# Mutating a minibinder against a VanZ-like protein

The target was a VanZ-like domain-containing protein from Shewanellaceae.

Target sequence: MDKVGHFGSFFALAWLTYGAFKPKWYWLTSALAAYALLIEVIQGFLPYRSASLADFIADLAGVAAFYIALMSYHKLKSQLARQG

Starting binder: PSPSEVLFHVMLYTLETAFRVVERREEVEEEVERLREEGGSEEEVEELEEEDEAEARAAAFEAFFKTFVAQLLA

Here is the predicted structure of the unmutated complex.
């Protein structure tokens, strides 16, 4: 359940960051990976929370899914543009 | 509300924000083209782009903060 929230949140953050900054793929992925790591590190210091590798992986999967979707969208849009 | 509910709501907020930002960036690009066709100054174009960028970046930073808090709770 919480893995969907982690995945979806980082998918959405990747999309928003892309729209707001239009960064290169390596800046987008690196920044969000660092952010996810920061969150996990801070969780490790909290008495009620512990760092979770599964949560970190879910965050990164969300970023990867966004990038895959973006590449697919651009490919499809390029094909449609040739017709019109 | 439970921590997973908070995270889910922040996720939906961030998705809506991303859609709005991307849509606004496209609208501004169209407006810039019209200004240039009408002989508008480069100053007018820069001001419009600068305002749009500031708004988009502010929305992104807000979403990062909300996600940070929500994920620490979840």
């Amino acid at each position: 359940m919480d893995k969907v929230g982690h995945f979806g949140s980082f998918f959405a953050l990747a999309w928003l960051t892309y729209g707001a900054f239009k960064p290169k793929w390596y800046w987008l992925t690196s920044a969000l990976a660092a952010y996810a790591l920061l969150i996990e590190v801070i969780q490790g210091f909290l008495p009620y929370r512990s760092a979770s590798l599964a949560d970190f992986i879910a965050d990164l999967a969300g970023v990867a899914a966004f990038y895959i979707a973006l590449m697919s969208y651009h490919k499809l849009k390029s094909q449609l543009a040739r017709q019109g | 509300p439970s921590p997973s509910e908070v995270l889910f709501h922040v996720m939906l907020y961030t998705l809506e924000t991303a859609f709005r930002v991307v849509e606004r960036r496209e609208e501004v690009e169209e407006e810039v083209e019209r200004l240039r066709e009408e002989g508008g100054s480069e100053e007018e174009v820069e001001e419009l782009e600068e305002e749009d960028e500031a708004e988009a970046r502010a929305a992104a930073f807000e979403a990062f903060f909300k996600t940070f808090v929500a994920q620490l709770l979840a």

All structures and outcomes here were computed rather than measured, so read every effect on binding as a prediction.

## Round 1: A63R

With A63R, predicted affinity fell sharply. The binder's Ala63, on helix 2, had grazed target Leu13 and Leu16. The variant could not be placed reliably on the target, probably because a long, charged side chain fitted poorly beside those leucines. The starting design remained the incumbent.

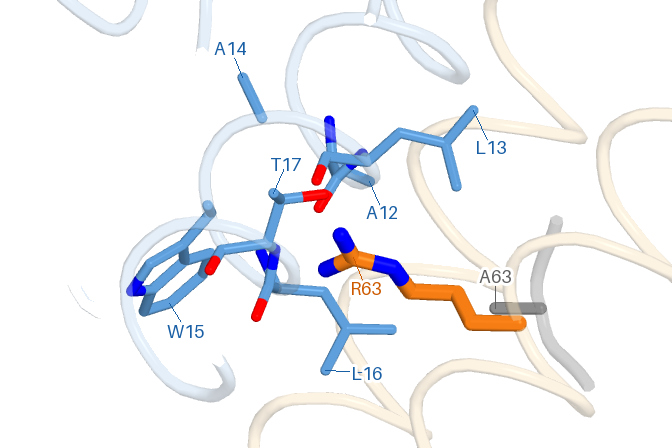
A63R overlaid on the earlier pose near target Leu13 and Leu16, with the old side chain gray, the new one orange and target residues blue. Dashes in these pictures mark polar contacts in a single prediction; some don't hold up in repeat predictions, and the text doesn't count them.

## Round 2: R25K

R25K ranked about level with the incumbent and was dropped. On binder helix 1, Arg25 had hydrogen-bonded to the backbone of target Gly19 and Ala20, whereas lysine only rested against Gly19. Those bonds apparently added little over what another long, positive side chain offered.

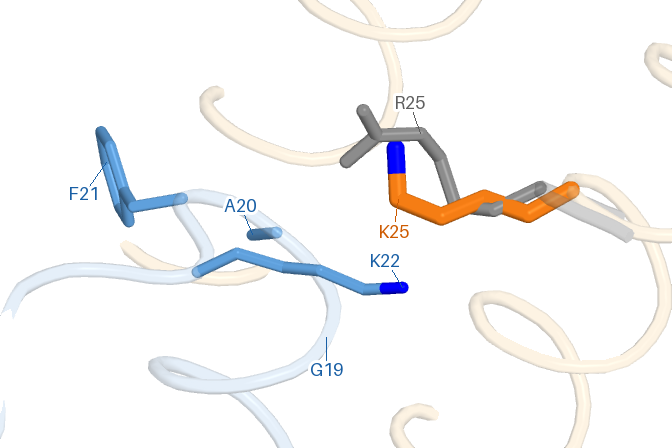
R25K beside target Gly19, Ala20, Phe21 and Lys22.

## Round 3: F19A

F19A left the modelled interaction essentially unchanged and was not kept. Both side chains reached target Trp15 from helix 1, and binder Leu15 gained contact with target Phe11. The aromatic ring seemed dispensable, although the new contact may have offset its loss.

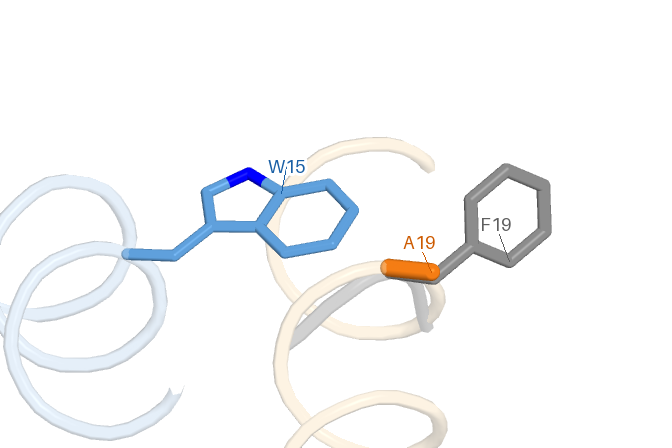
F19A beside target Trp15.

## Round 4: S4H

Predicted affinity held steady with S4H, so the incumbent stayed. Early in binder helix 1, Ser4 had only brushed target Asp2. The larger histidine lay against it, but closer contact with this charged loop residue brought no evident benefit.

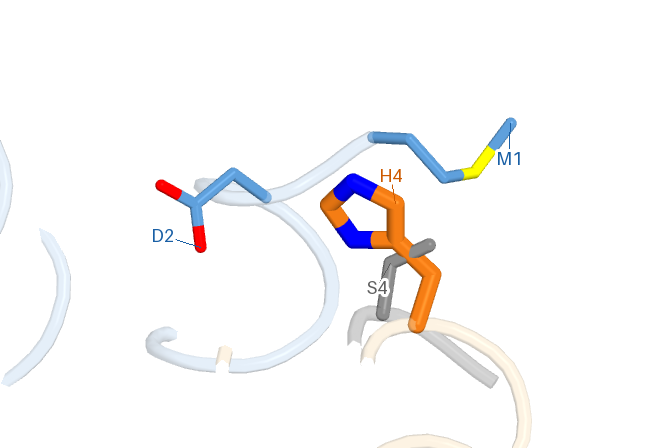
S4H near target Met1 and Asp2.

## Round 5: R57F

The R57F variant was expected to bind about as well as the incumbent and was set aside. Like arginine, phenylalanine met target Phe21 from helix 2. Binder Ala60 replaced binder Phe61 against that same ring, while binder Val21 shifted from target Gly19 to Ala20. Contacts seemed to have been traded without a net gain.

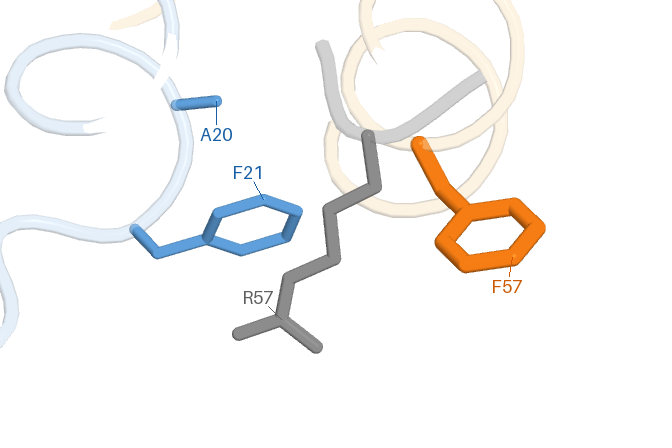
R57F beside target Ala20 and Phe21.

## Round 6: F68L

F68L made no real difference to the ranking and was not adopted. On binder helix 2, Phe68 had nestled against target Tyr35, Ile39 and Ile42. Leucine kept the Ile39 contact and showed a backbone hydrogen bond to Tyr35, suggesting that a smaller hydrophobic residue could serve this patch.

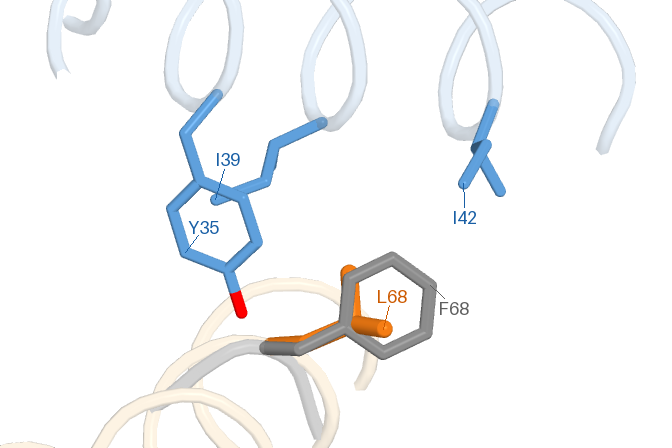
F68L among target Tyr35, Ile39 and Ile42.

## Round 7: F8H

Predicted affinity rose with F8H, and this variant became the incumbent. Phe8, on binder helix 1, had lacked a steady partner. Histidine lay against target Asp2 and hydrogen-bonded to it, while binder Leu15 gained contact with target Phe11.

Unlike phenylalanine, histidine has a ring nitrogen that can donate a hydrogen bond to a carboxylate. That was the likelier source of the gain, since the same Leu15 contact had appeared in round 3 without an improvement.

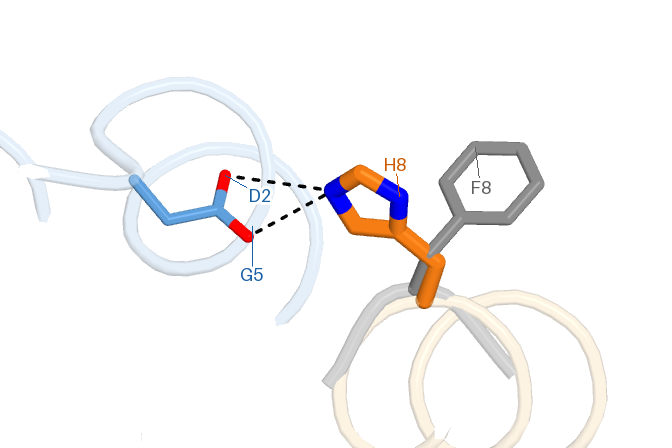
F8H near target Asp2 and Gly5.

## Round 8: L73N

L73N ranked higher and was carried forward alongside F8H. At the end of binder helix 2, Leu73 had made no lasting target contact, and asparagine only grazed target Arg49. So faint a contact did not explain the result, though a polar amide may have suited this peripheral position better than an unused hydrophobic group.

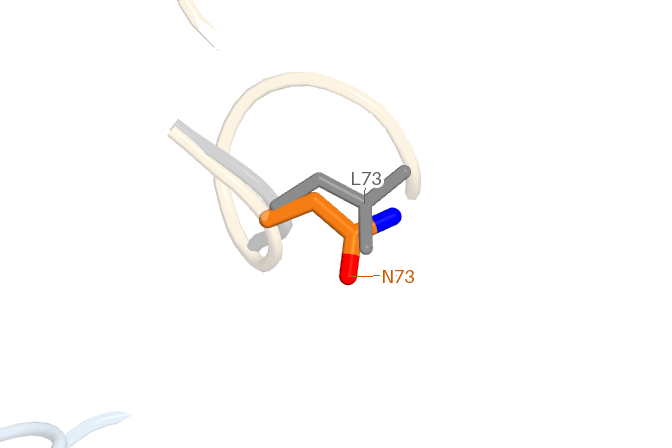
L73N, with no target residue close enough to be drawn.

## Round 9: V22Y

With V22Y, the modelled interaction stayed much the same, and valine was retained. On binder helix 1, Val22 had skimmed target Trp15 and Gly19, while tyrosine skimmed target Trp15 and Tyr73. Binder Arg57 picked up target Ala20, but the added ring itself apparently found no snug site.

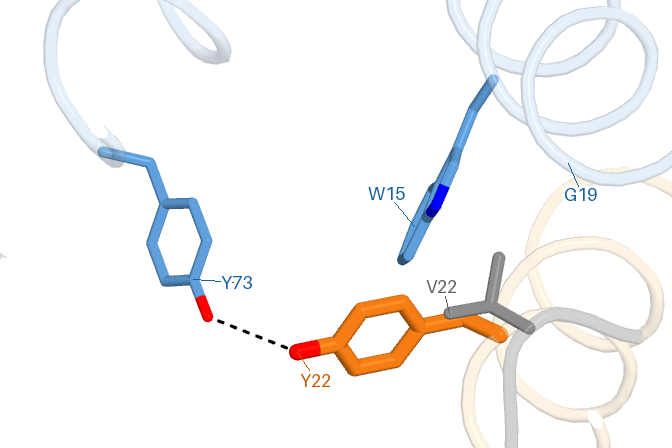
V22Y near target Trp15, Gly19 and Tyr73.

## Round 10: S4H

S4H, now tried with F8H+L73N in place, again ranked level and was dropped. In this incumbent, binder Ser4 already hydrogen-bonded to target Asp2. Histidine kept that bond and pressed against Asp2, but binder His8 lost its own packing there. The two rings may have competed for one small partner.

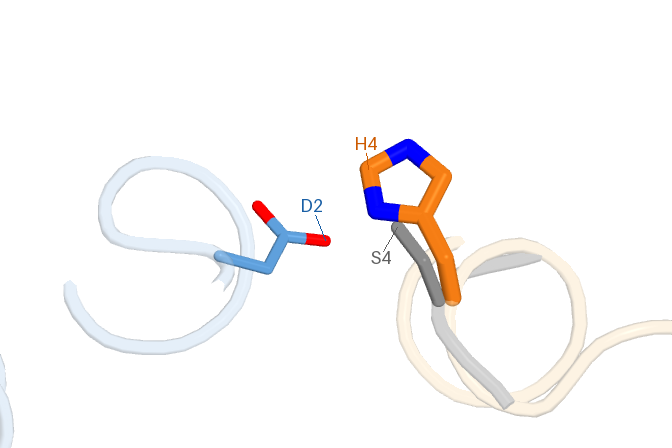
S4H beside target Asp2.

## Round 11: L72W

The L72W variant was expected to be a much weaker binder and was rejected. Near the end of binder helix 2, Leu72 had fitted against target Ile42 and Gln43 and made a backbone hydrogen bond to Arg49. Tryptophan kept Ile42 and reached target Leu46, but lost the other two partners. Binder Gln71 also came away from target Phe10. The bulky indole probably disturbed the seating of this whole helix end.

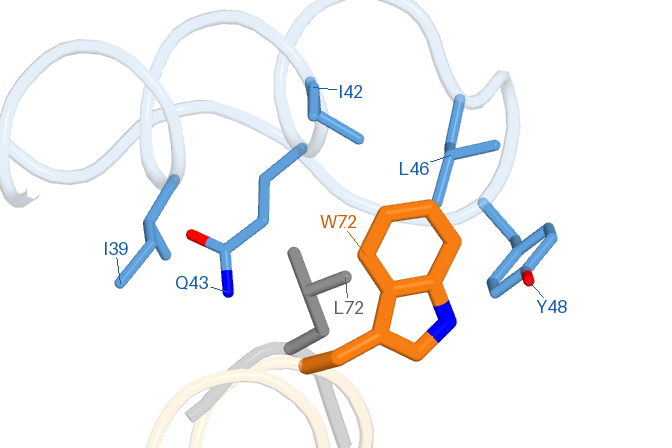
L72W among target Ile39, Ile42, Gln43, Leu46 and Tyr48.

## Round 12: E47R

E47R had no appreciable effect on predicted affinity and was not kept. Neither glutamate nor arginine steadily touched the target from this part of helix 2, which probably explained why reversing the charge mattered so little.

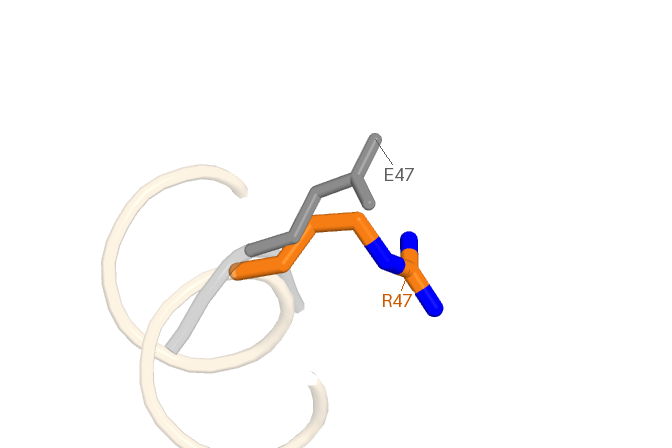
E47R, with no target residue near enough to appear.

## Round 13: S4R

The ranking hardly moved with S4R, and serine stayed. Arginine replaced the hydrogen bond from binder Ser4 to target Asp2 with packing and a salt bridge. Opposite charges attract, but pairing them costs hydration and side-chain freedom, which may have cancelled the benefit. As with histidine, a larger residue here offered no advantage.

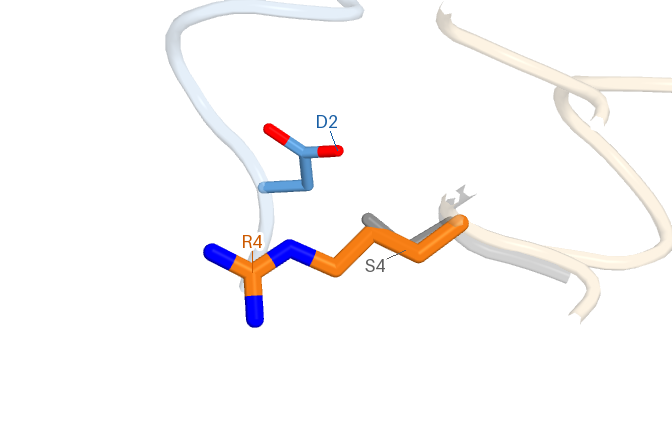
S4R beside target Asp2.

## Round 14: T67V

The modelled interaction got stronger with T67V, which joined F8H+L73N in the incumbent. On binder helix 2, Thr67 had leaned on target Leu13, and valine touched both Leu13 and Ser9. Binder Gln71 also gained a hydrogen bond to target Ser9, and binder Val21 met target Ala20.

Valine is close to threonine in shape but has a methyl group in place of the hydroxyl. It plausibly preserved the fit while avoiding the cost of holding a polar group against leucine.

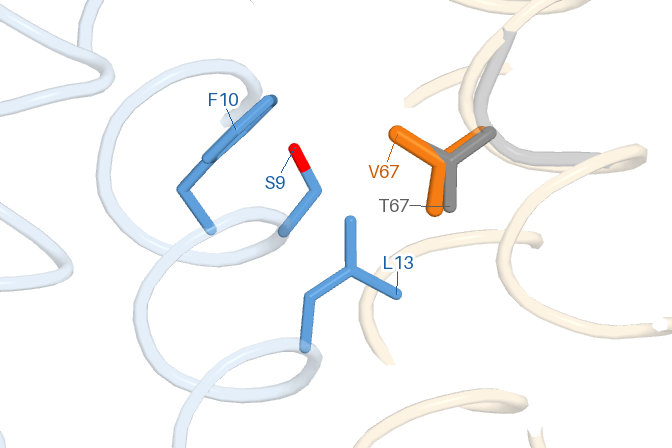
T67V beside target Ser9, Phe10 and Leu13.

## Round 15: D52F

D52F was expected to give a stronger binder and was added to the incumbent. Asp52, on binder helix 2, had no steady target contact, and phenylalanine only brushed target Gly19 and Ala20. Binder Arg25 settled against target Lys22, which lost its salt bridge to binder Glu29. Binder Ala60 took over from Phe61 against target Phe21.

A nonpolar ring may have suited this edge better than a carboxylate, but these mixed changes gave no clear explanation.

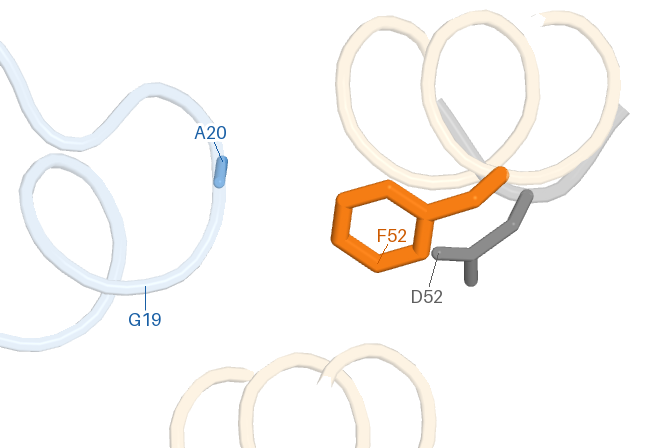
D52F near target Gly19 and Ala20.

## Round 16: M11Q

M11Q ranked far lower and was discarded. On binder helix 1, Met11 had lain across target Gly8 and Ser9. Glutamine still touched Gly8 and hydrogen-bonded to the backbone of Ser9. On the other helix, however, binder Gln71 lost its bond to target Ser9 and its contact with Phe10, and binder Leu72 lost its backbone bond to target Arg49.

Methionine's flexible, nonpolar chain probably suited the shallow surface formed by these small residues. One new hydrogen bond seemingly could not repay the cost of placing an amide there and unsettling helix 2.

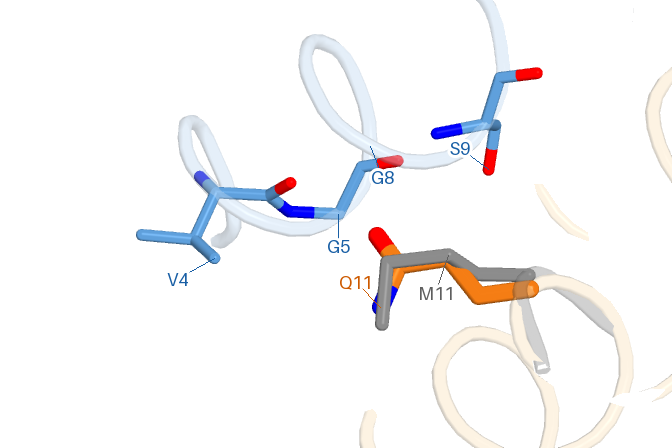
M11Q near target Val4, Gly5, Gly8 and Ser9.

## The final design

The best design carried F8H+D52F+T67V+L73N. It ranked far higher than the starting binder, and its interface was predicted with confidence.

Final sequence: PSPSEVLHHVMLYTLETAFRVVERREEVEEEVERLREEGGSEEEVEELEEEFEAEARAAAFEAFFKVFVAQLNA

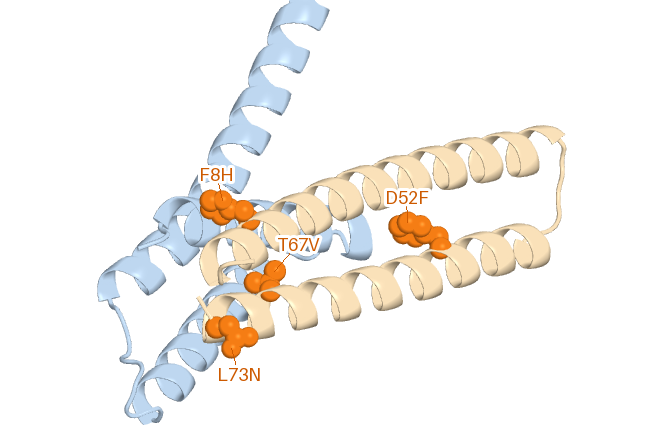
The final complex, with the target pale blue, the binder pale orange and the side chains of F8H+D52F+T67V+L73N as orange spheres.

## What this target wants from a binder

The predictions favored a largely nonpolar face spanning two helices. On binder helix 1, Met11, Thr14, Leu15, Ala18 and Val21 followed the target from Gly8 to Ala20. On helix 2, Phe64, Val67, Phe68 and Leu72 covered target Leu13 and the patch around Tyr35, Ile39 and Ile42. Several of these positions were never mutated, so their roles rested on modelled contacts alone. Among those tested, methionine was preferred at binder position 11, valine at 67 and leucine at 72, while 68 accepted phenylalanine or leucine.

Polar residues were favored near polar partners, with binder His8 at target Asp2 and binder Asn73 by target Arg49, to which it made a backbone hydrogen bond in the final model. Binder Gln71, also never mutated, bonded to target His6, Ser9, Gln43 and Asp59, and it lost contacts in two of the large predicted declines. At binder position 52, phenylalanine was preferred to aspartate for uncertain reasons.

The predictions argued against a long, charged residue in place of binder Ala63, a bulky ring at 72 and a polar amide at 11. They were indifferent to the mutations tried at 4, 19, 22, 25, 47 and 57, even where these added packing or a salt bridge.